# Mutating an antibody Fv against the toxin RelE

The target is the addiction module toxin RelE from Bosea, or possibly one domain of it: MGDVYKFKPFARYARKAGISDAMLCRAAQEIEAGRVDADLGGGVVKQRVARDGEGRSGGFRTIVLFRVGTSLFFIRGFARNERDNITAVELTLLKQASAVTLSLPPAAIQKAIAAGEIIEIDCGVRS

The starting binder is an antibody Fv: VH: EVQLQQSGAELVKPGASVKLSCTASGFDLIDQTIHWVKQRPEQGLEWIGRIDTSNGNTKYDPKFQGKATITADTSSNAAYLQLSSLTSEDTAVYFCARGSSKFHYWGQGTLVTVSS VL: DIVLTQSPASLAVSLGQRATISCRASESVYGYSRNSLHWYQQKPGQPPKLLIYRASTLQSGIPTRFSGSGSRTDFTLTINPVEADDVATYYCQQGVNAISAFGGGTKLEIK

Numbering runs sequentially along each chain, not by an antibody scheme. Binder residues are labelled heavy or light, and unlabelled residues belong to the target. All structures and binding effects here come from computation, not experiment.

At the start, the heavy chain lies against helical residues K8, A11, R15 and I113 to A115, and reaches strand residue E120. The light chain meets the target's N-terminus, C25, Q29 and the C-terminal loop. Each variant is built on, and compared with, the best design so far, called the template.

## Light V29->I

Light V29, in CDR-L1, makes no steady target contact. The binder with isoleucine here is predicted to roughly match the template. Isoleucine makes no steady contact either, so its extra carbon probably has little to act on.

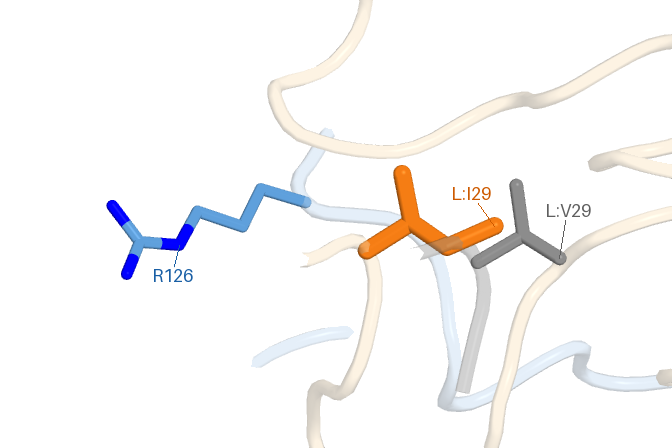
Light V29->I near R126, with the old side chain gray, the new one orange and target residues blue. Throughout, dashed lines are the polar contacts of just the one model drawn; a bond that most other predictions lack is treated as absent in the text.

## Light Y30->E

Light Y30, next along the loop, only grazes R126. In the model, glutamate here boosts binding, and this variant becomes the template.

Light E30 makes a backbone hydrogen bond to R126. Heavy S100 and heavy S101 engage D122, while heavy D28 loses its salt bridge to K8. An acid may suit the neighbourhood of an arginine, but no salt bridge forms, and the gain could reflect the wider shift.

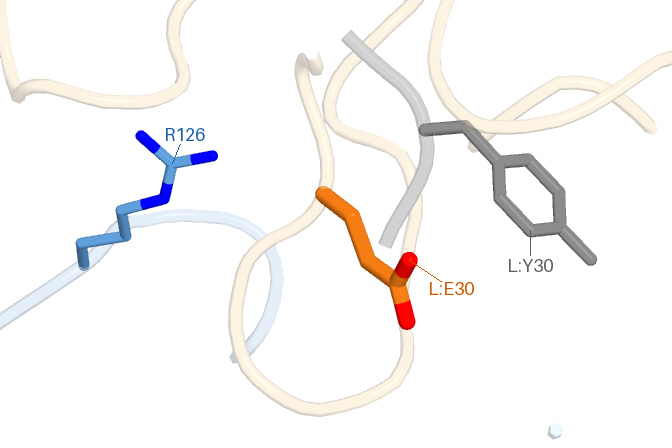
Light Y30->E, shown with R126.

## Heavy R98->T + light V96->T

Heavy R98, in CDR-H3, hydrogen-bonds to the backbone of I113 and A114 and packs against A114. Light V96, in CDR-L3, rests against R126 and pairs with it backbone to backbone. The double mutation is predicted to weaken binding greatly, and is dropped.

The complex cannot be modelled with confidence, so there are no new contacts to interpret, and neither mutation can be singled out.

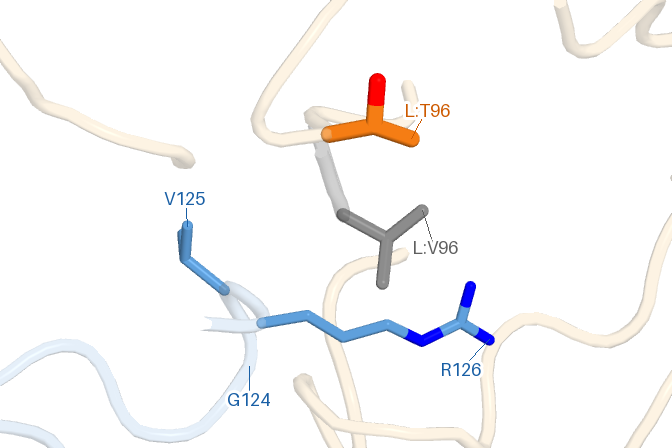
Light V96->T with G124, V125 and R126, the variant laid onto the template's pose.

## Light R54->Y

Light R54, in CDR-L2, forms a salt bridge with D3 and a hydrogen bond to the G2 backbone. With tyrosine here, the binder is expected to lose affinity, so arginine stays.

Light Y54 instead packs against D122 and hydrogen-bonds to it. These contacts apparently do not repay the loss of a positive charge beside acidic D3.

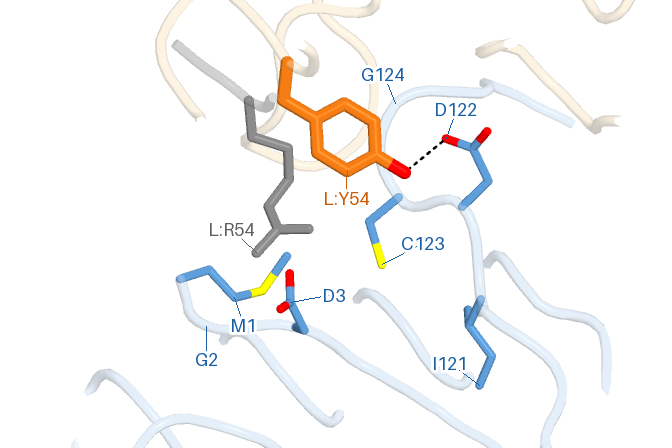
Light R54->Y, shown with M1 to D3 and I121 to G124.

## Light G31->S + light N97->E

Light G31, in CDR-L1, brushes C123, G124 and R126, while light N97, in CDR-L3, hardly reaches R126. Together the mutations raise predicted affinity, and both enter the template.

Light S31 sits against G124, and light E97 forms a salt bridge with R126. The heavy chain regains its contacts with K8 and A11 but gives up some at D122. A closer fit and a complementary charge are both plausible explanations, and this variant cannot separate them.

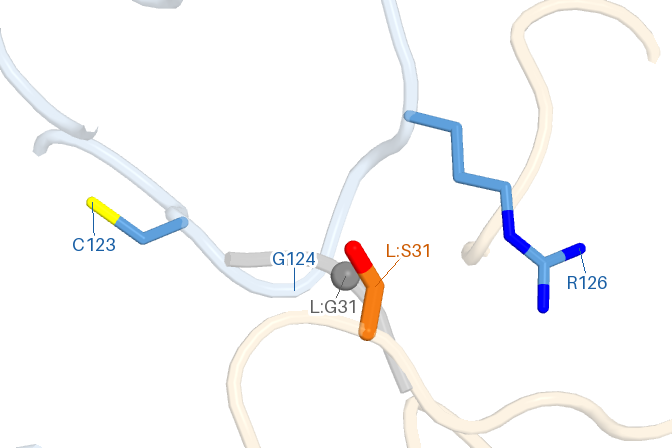
Light G31->S, shown with C123, G124 and R126.

## Light G95->P

Light G95, in CDR-L3, has only glancing contact with G124 and V125. The binder with proline here is predicted to underperform the template, and glycine is kept.

Proline packs against V125, but light S28 loses its backbone hydrogen bond to R126, and heavy-chain packing at R15 thins. Proline restricts the backbone far more than glycine, which may disturb how the loop fits.

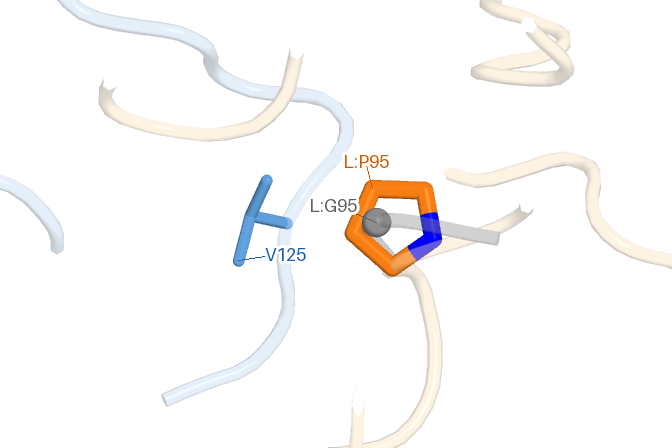
Light G95->P, shown with V125.

## Heavy R98->G

This variant changes only heavy R98, which bonds to the backbone of I113 and A114. Glycine reduces modelled binding and is not adopted.

Heavy G98 makes no steady contact, and heavy CDR-H1 loses contacts with A115, K8 and R15. Backbone carbonyls near a helix end are good partners for arginine, so this side chain probably helps seat the heavy chain.

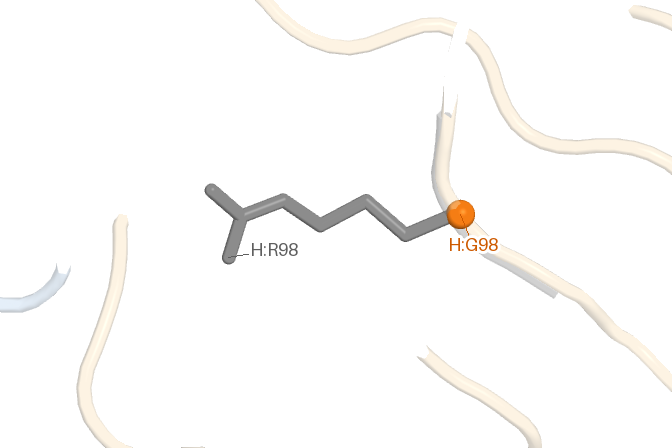
Heavy R98->G, with the old binder laid onto the new pose and no target residue close enough to draw.

## Light S28->E + light E97->F

Light S28, in CDR-L1, makes a backbone hydrogen bond to R126, and light E97 pairs with that arginine's charge. The computation predicts much weaker binding, and the template stands.

Light E28 has no steady contact, and light F97 merely packs against R126. Light V96 also loses its backbone bond there. A looser hold on R126 is the likely cause, though each mutation's share is unknown.

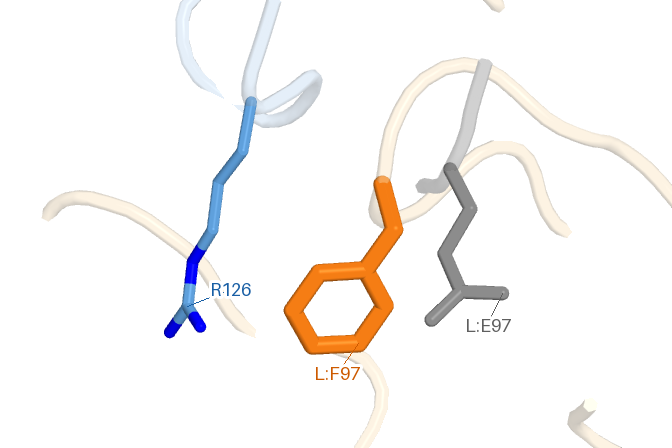
Light E97->F, shown with R126.

## Light V29->I on the current template

Light V29 now just brushes R126. With isoleucine, the binder is again expected to have about the template's affinity, so valine stays. Isoleucine is equally peripheral, and some lost packing elsewhere, at R15 and M1, has no evident cost.

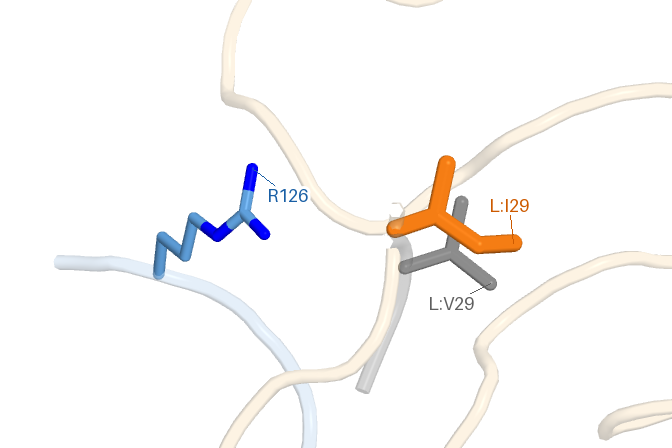
Light V29->I on the current template, shown with R126.

## Heavy R98->N + light S36->G

Heavy R98 bonds to the backbone of I113 and A114, and light S36, in CDR-L1, to that of G124. The pair of mutations severely compromises predicted affinity and is discarded.

Heavy N98 makes no steady contact, and light G36 scarcely meets G124. Heavy CDR-H1 loses contacts as it does with heavy R98->G. The larger drop may reflect losing backbone bonds on both sides of the site.

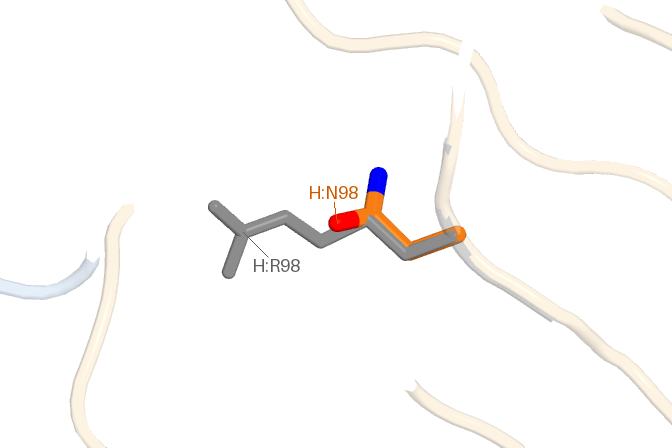
Heavy R98->N, with the old binder laid onto the new pose and no target residue close enough to draw.

## Light S36->Y

Here light S36, with its hydrogen bond to the G124 backbone, changes alone. The binder with tyrosine is predicted to outbind the template and takes its place.

Light Y36 still bonds to the G124 backbone, adds a hydrogen bond to D122, and packs against D122, G124 and V125. Light S31 and light Y32 also gain contacts with G124. Because glycine leaves the target's backbone exposed, a flat ring with a polar tip probably fits this stretch well.

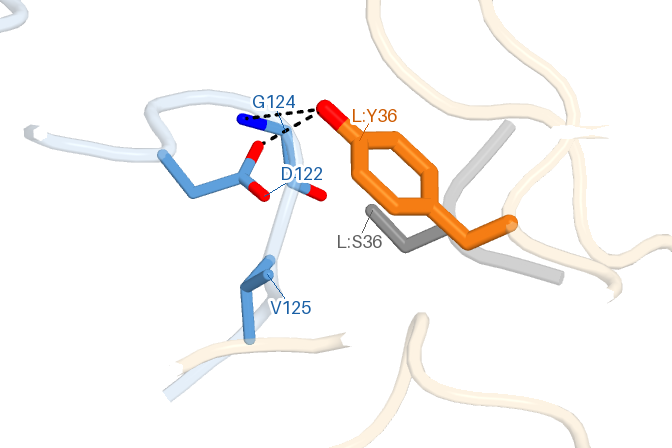
Light S36->Y, shown with D122, G124 and V125.

## Light V96->A

Light V96 meets R126 through both side chain and backbone. Alanine leaves modelled binding about the same, and the template is unchanged.

The backbone bond survives, while the packing and the light E97 salt bridge disappear. This suggests that the backbone pairing matters more here than either.

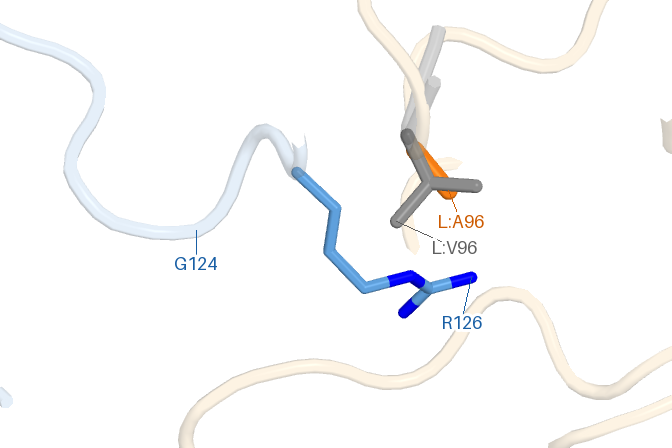
Light V96->A, shown with G124 and R126.

## Light V96->D

The same valine, backbone-paired with R126, now becomes aspartate. Binding is predicted to weaken sharply, so valine remains.

Light D96 packs against G124 and loses the pairing with R126, and light E30 loses its own backbone bond there. Since alanine is tolerated, the problem is probably the added charge disrupting those bonds. An acid near an arginine does not guarantee a salt bridge.

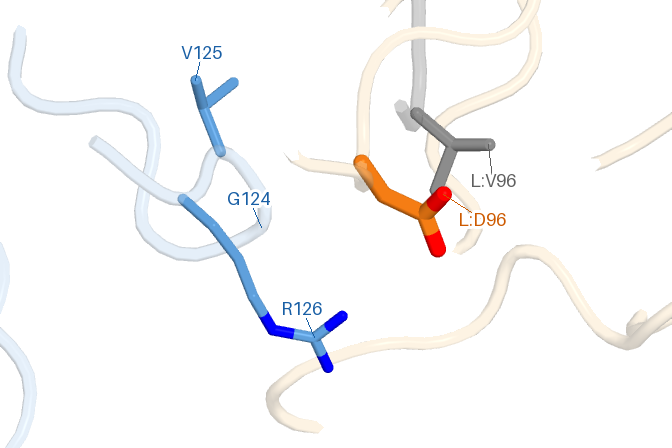
Light V96->D, shown with G124, V125 and R126.

## Heavy D31->W + heavy Y105->F

Heavy D31, in CDR-H1, packs against A11, R15 and I119 and forms a salt bridge with R15. Heavy Y105, in CDR-H3, leans on A114. After these mutations the binder is expected to lose affinity, and neither is kept.

Tryptophan extends the packing to K8 and R12 but cannot form the salt bridge, while phenylalanine still touches A114. Losing an acid on this basic helix is the likelier cause, although neither mutation is tested alone.

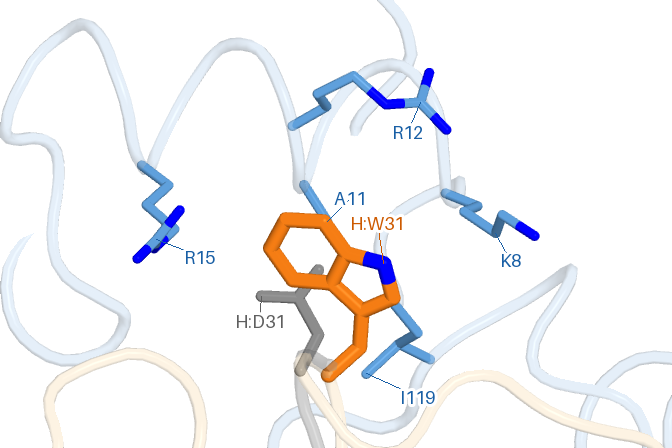
Heavy D31->W, shown with K8, A11, R12, R15 and I119.

## Light Y32->N

Light Y32, in CDR-L1, touches M1, Q29, C123 and G124 and hydrogen-bonds to Q29. Asparagine roughly preserves predicted affinity, and the template keeps tyrosine.

Light N32 stays against G124 and bonds to the C123 backbone, which may offset the loss of the ring's contacts.

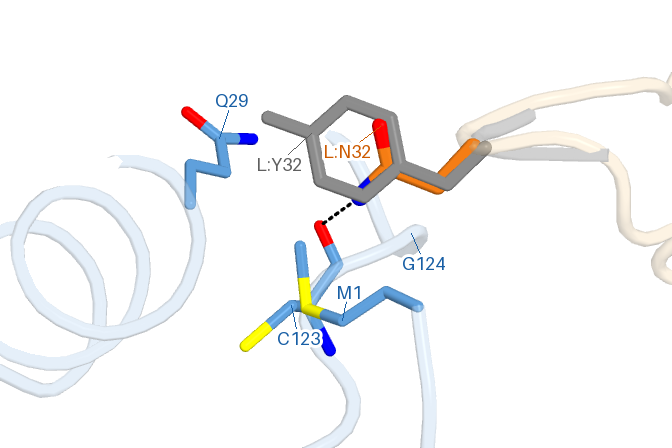
Light Y32->N, shown with M1, Q29, C123 and G124.

## Heavy R98->P + light Y36->W

Heavy R98 holds the backbone of I113 and A114, and light Y36 bonds to D122 and the G124 backbone. This binder is predicted to fall far below the template and is set aside.

Proline makes no steady contact. Tryptophan packs against D122 and V125 but lacks tyrosine's hydrogen bonds. Both losses may contribute, though only removal of the arginine is shown to be costly on its own.

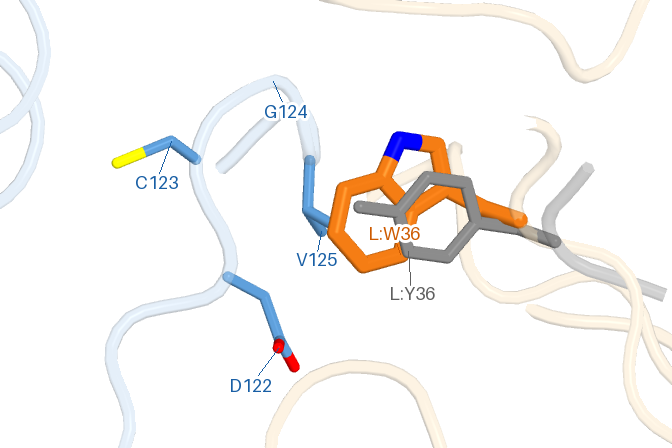
Light Y36->W, shown with D122, C123, G124 and V125.

## Heavy K102->R

Heavy K102, in CDR-H3, forms a salt bridge with E120. Arginine does not appreciably alter modelled binding, so lysine stays.

The salt bridge persists, and light R54 gains salt bridges to D3 and E120 without evident benefit. Either basic side chain seems to serve.

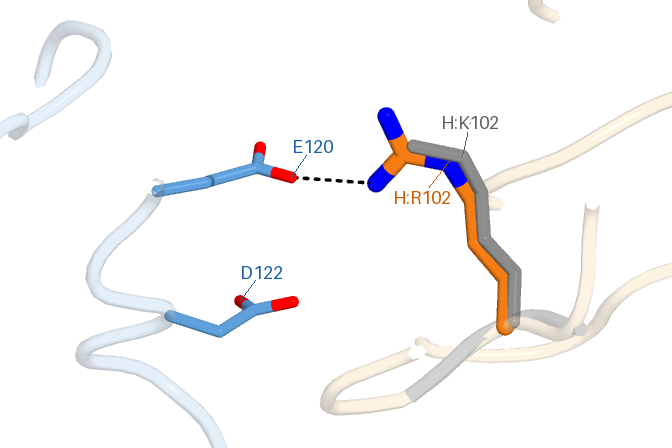
Heavy K102->R, shown with E120 and D122.

## The resulting design

The best design carries light Y30->E + light G31->S + light S36->Y + light N97->E. It has a confidently modelled interface and is predicted to bind far better than the starting Fv.

Its sequence is: VH: EVQLQQSGAELVKPGASVKLSCTASGFDLIDQTIHWVKQRPEQGLEWIGRIDTSNGNTKYDPKFQGKATITADTSSNAAYLQLSSLTSEDTAVYFCARGSSKFHYWGQGTLVTVSS VL: DIVLTQSPASLAVSLGQRATISCRASESVESYSRNYLHWYQQKPGQPPKLLIYRASTLQSGIPTRFSGSGSRTDFTLTINPVEADDVATYYCQQGVEAISAFGGGTKLEIK

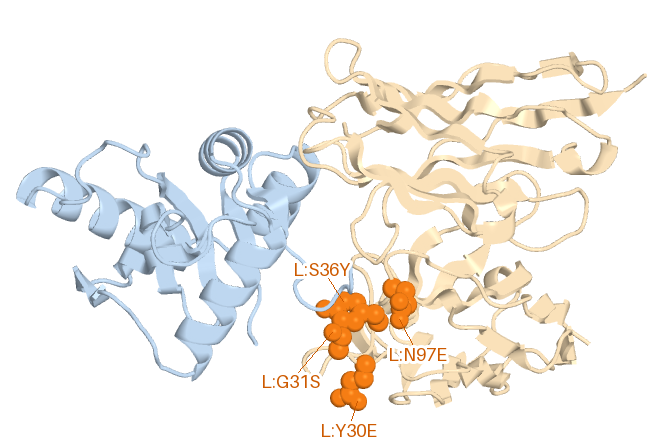
The whole final complex, with the target pale blue, the binder pale orange and side chains that differ from the start as orange spheres.

## What this target wants from a binder

The predictions favor a close, hydrogen-bonded fit along the C-terminal loop, from D122 to R126. Tyrosine at light 36 supplies both packing and polar contacts. Light 96 does well with valine or alanine, which keep its backbone paired with R126. Glutamate is favored at light 30, as is the combination of light S31 and light E97.

On the heavy side, the predictions favor arginine at heavy 98 for the backbone of I113 and A114, a basic residue at heavy 102 for E120, and probably an acid at heavy 31 for R15. Light 29 and light 32 tolerate the substitutions tried.

The changes to avoid are removing heavy R98, placing aspartate at light 96 or proline at light 95, and trading light R54 for tyrosine. Across these models, extra packing tends not to compensate for a lost backbone hydrogen bond or charge pair.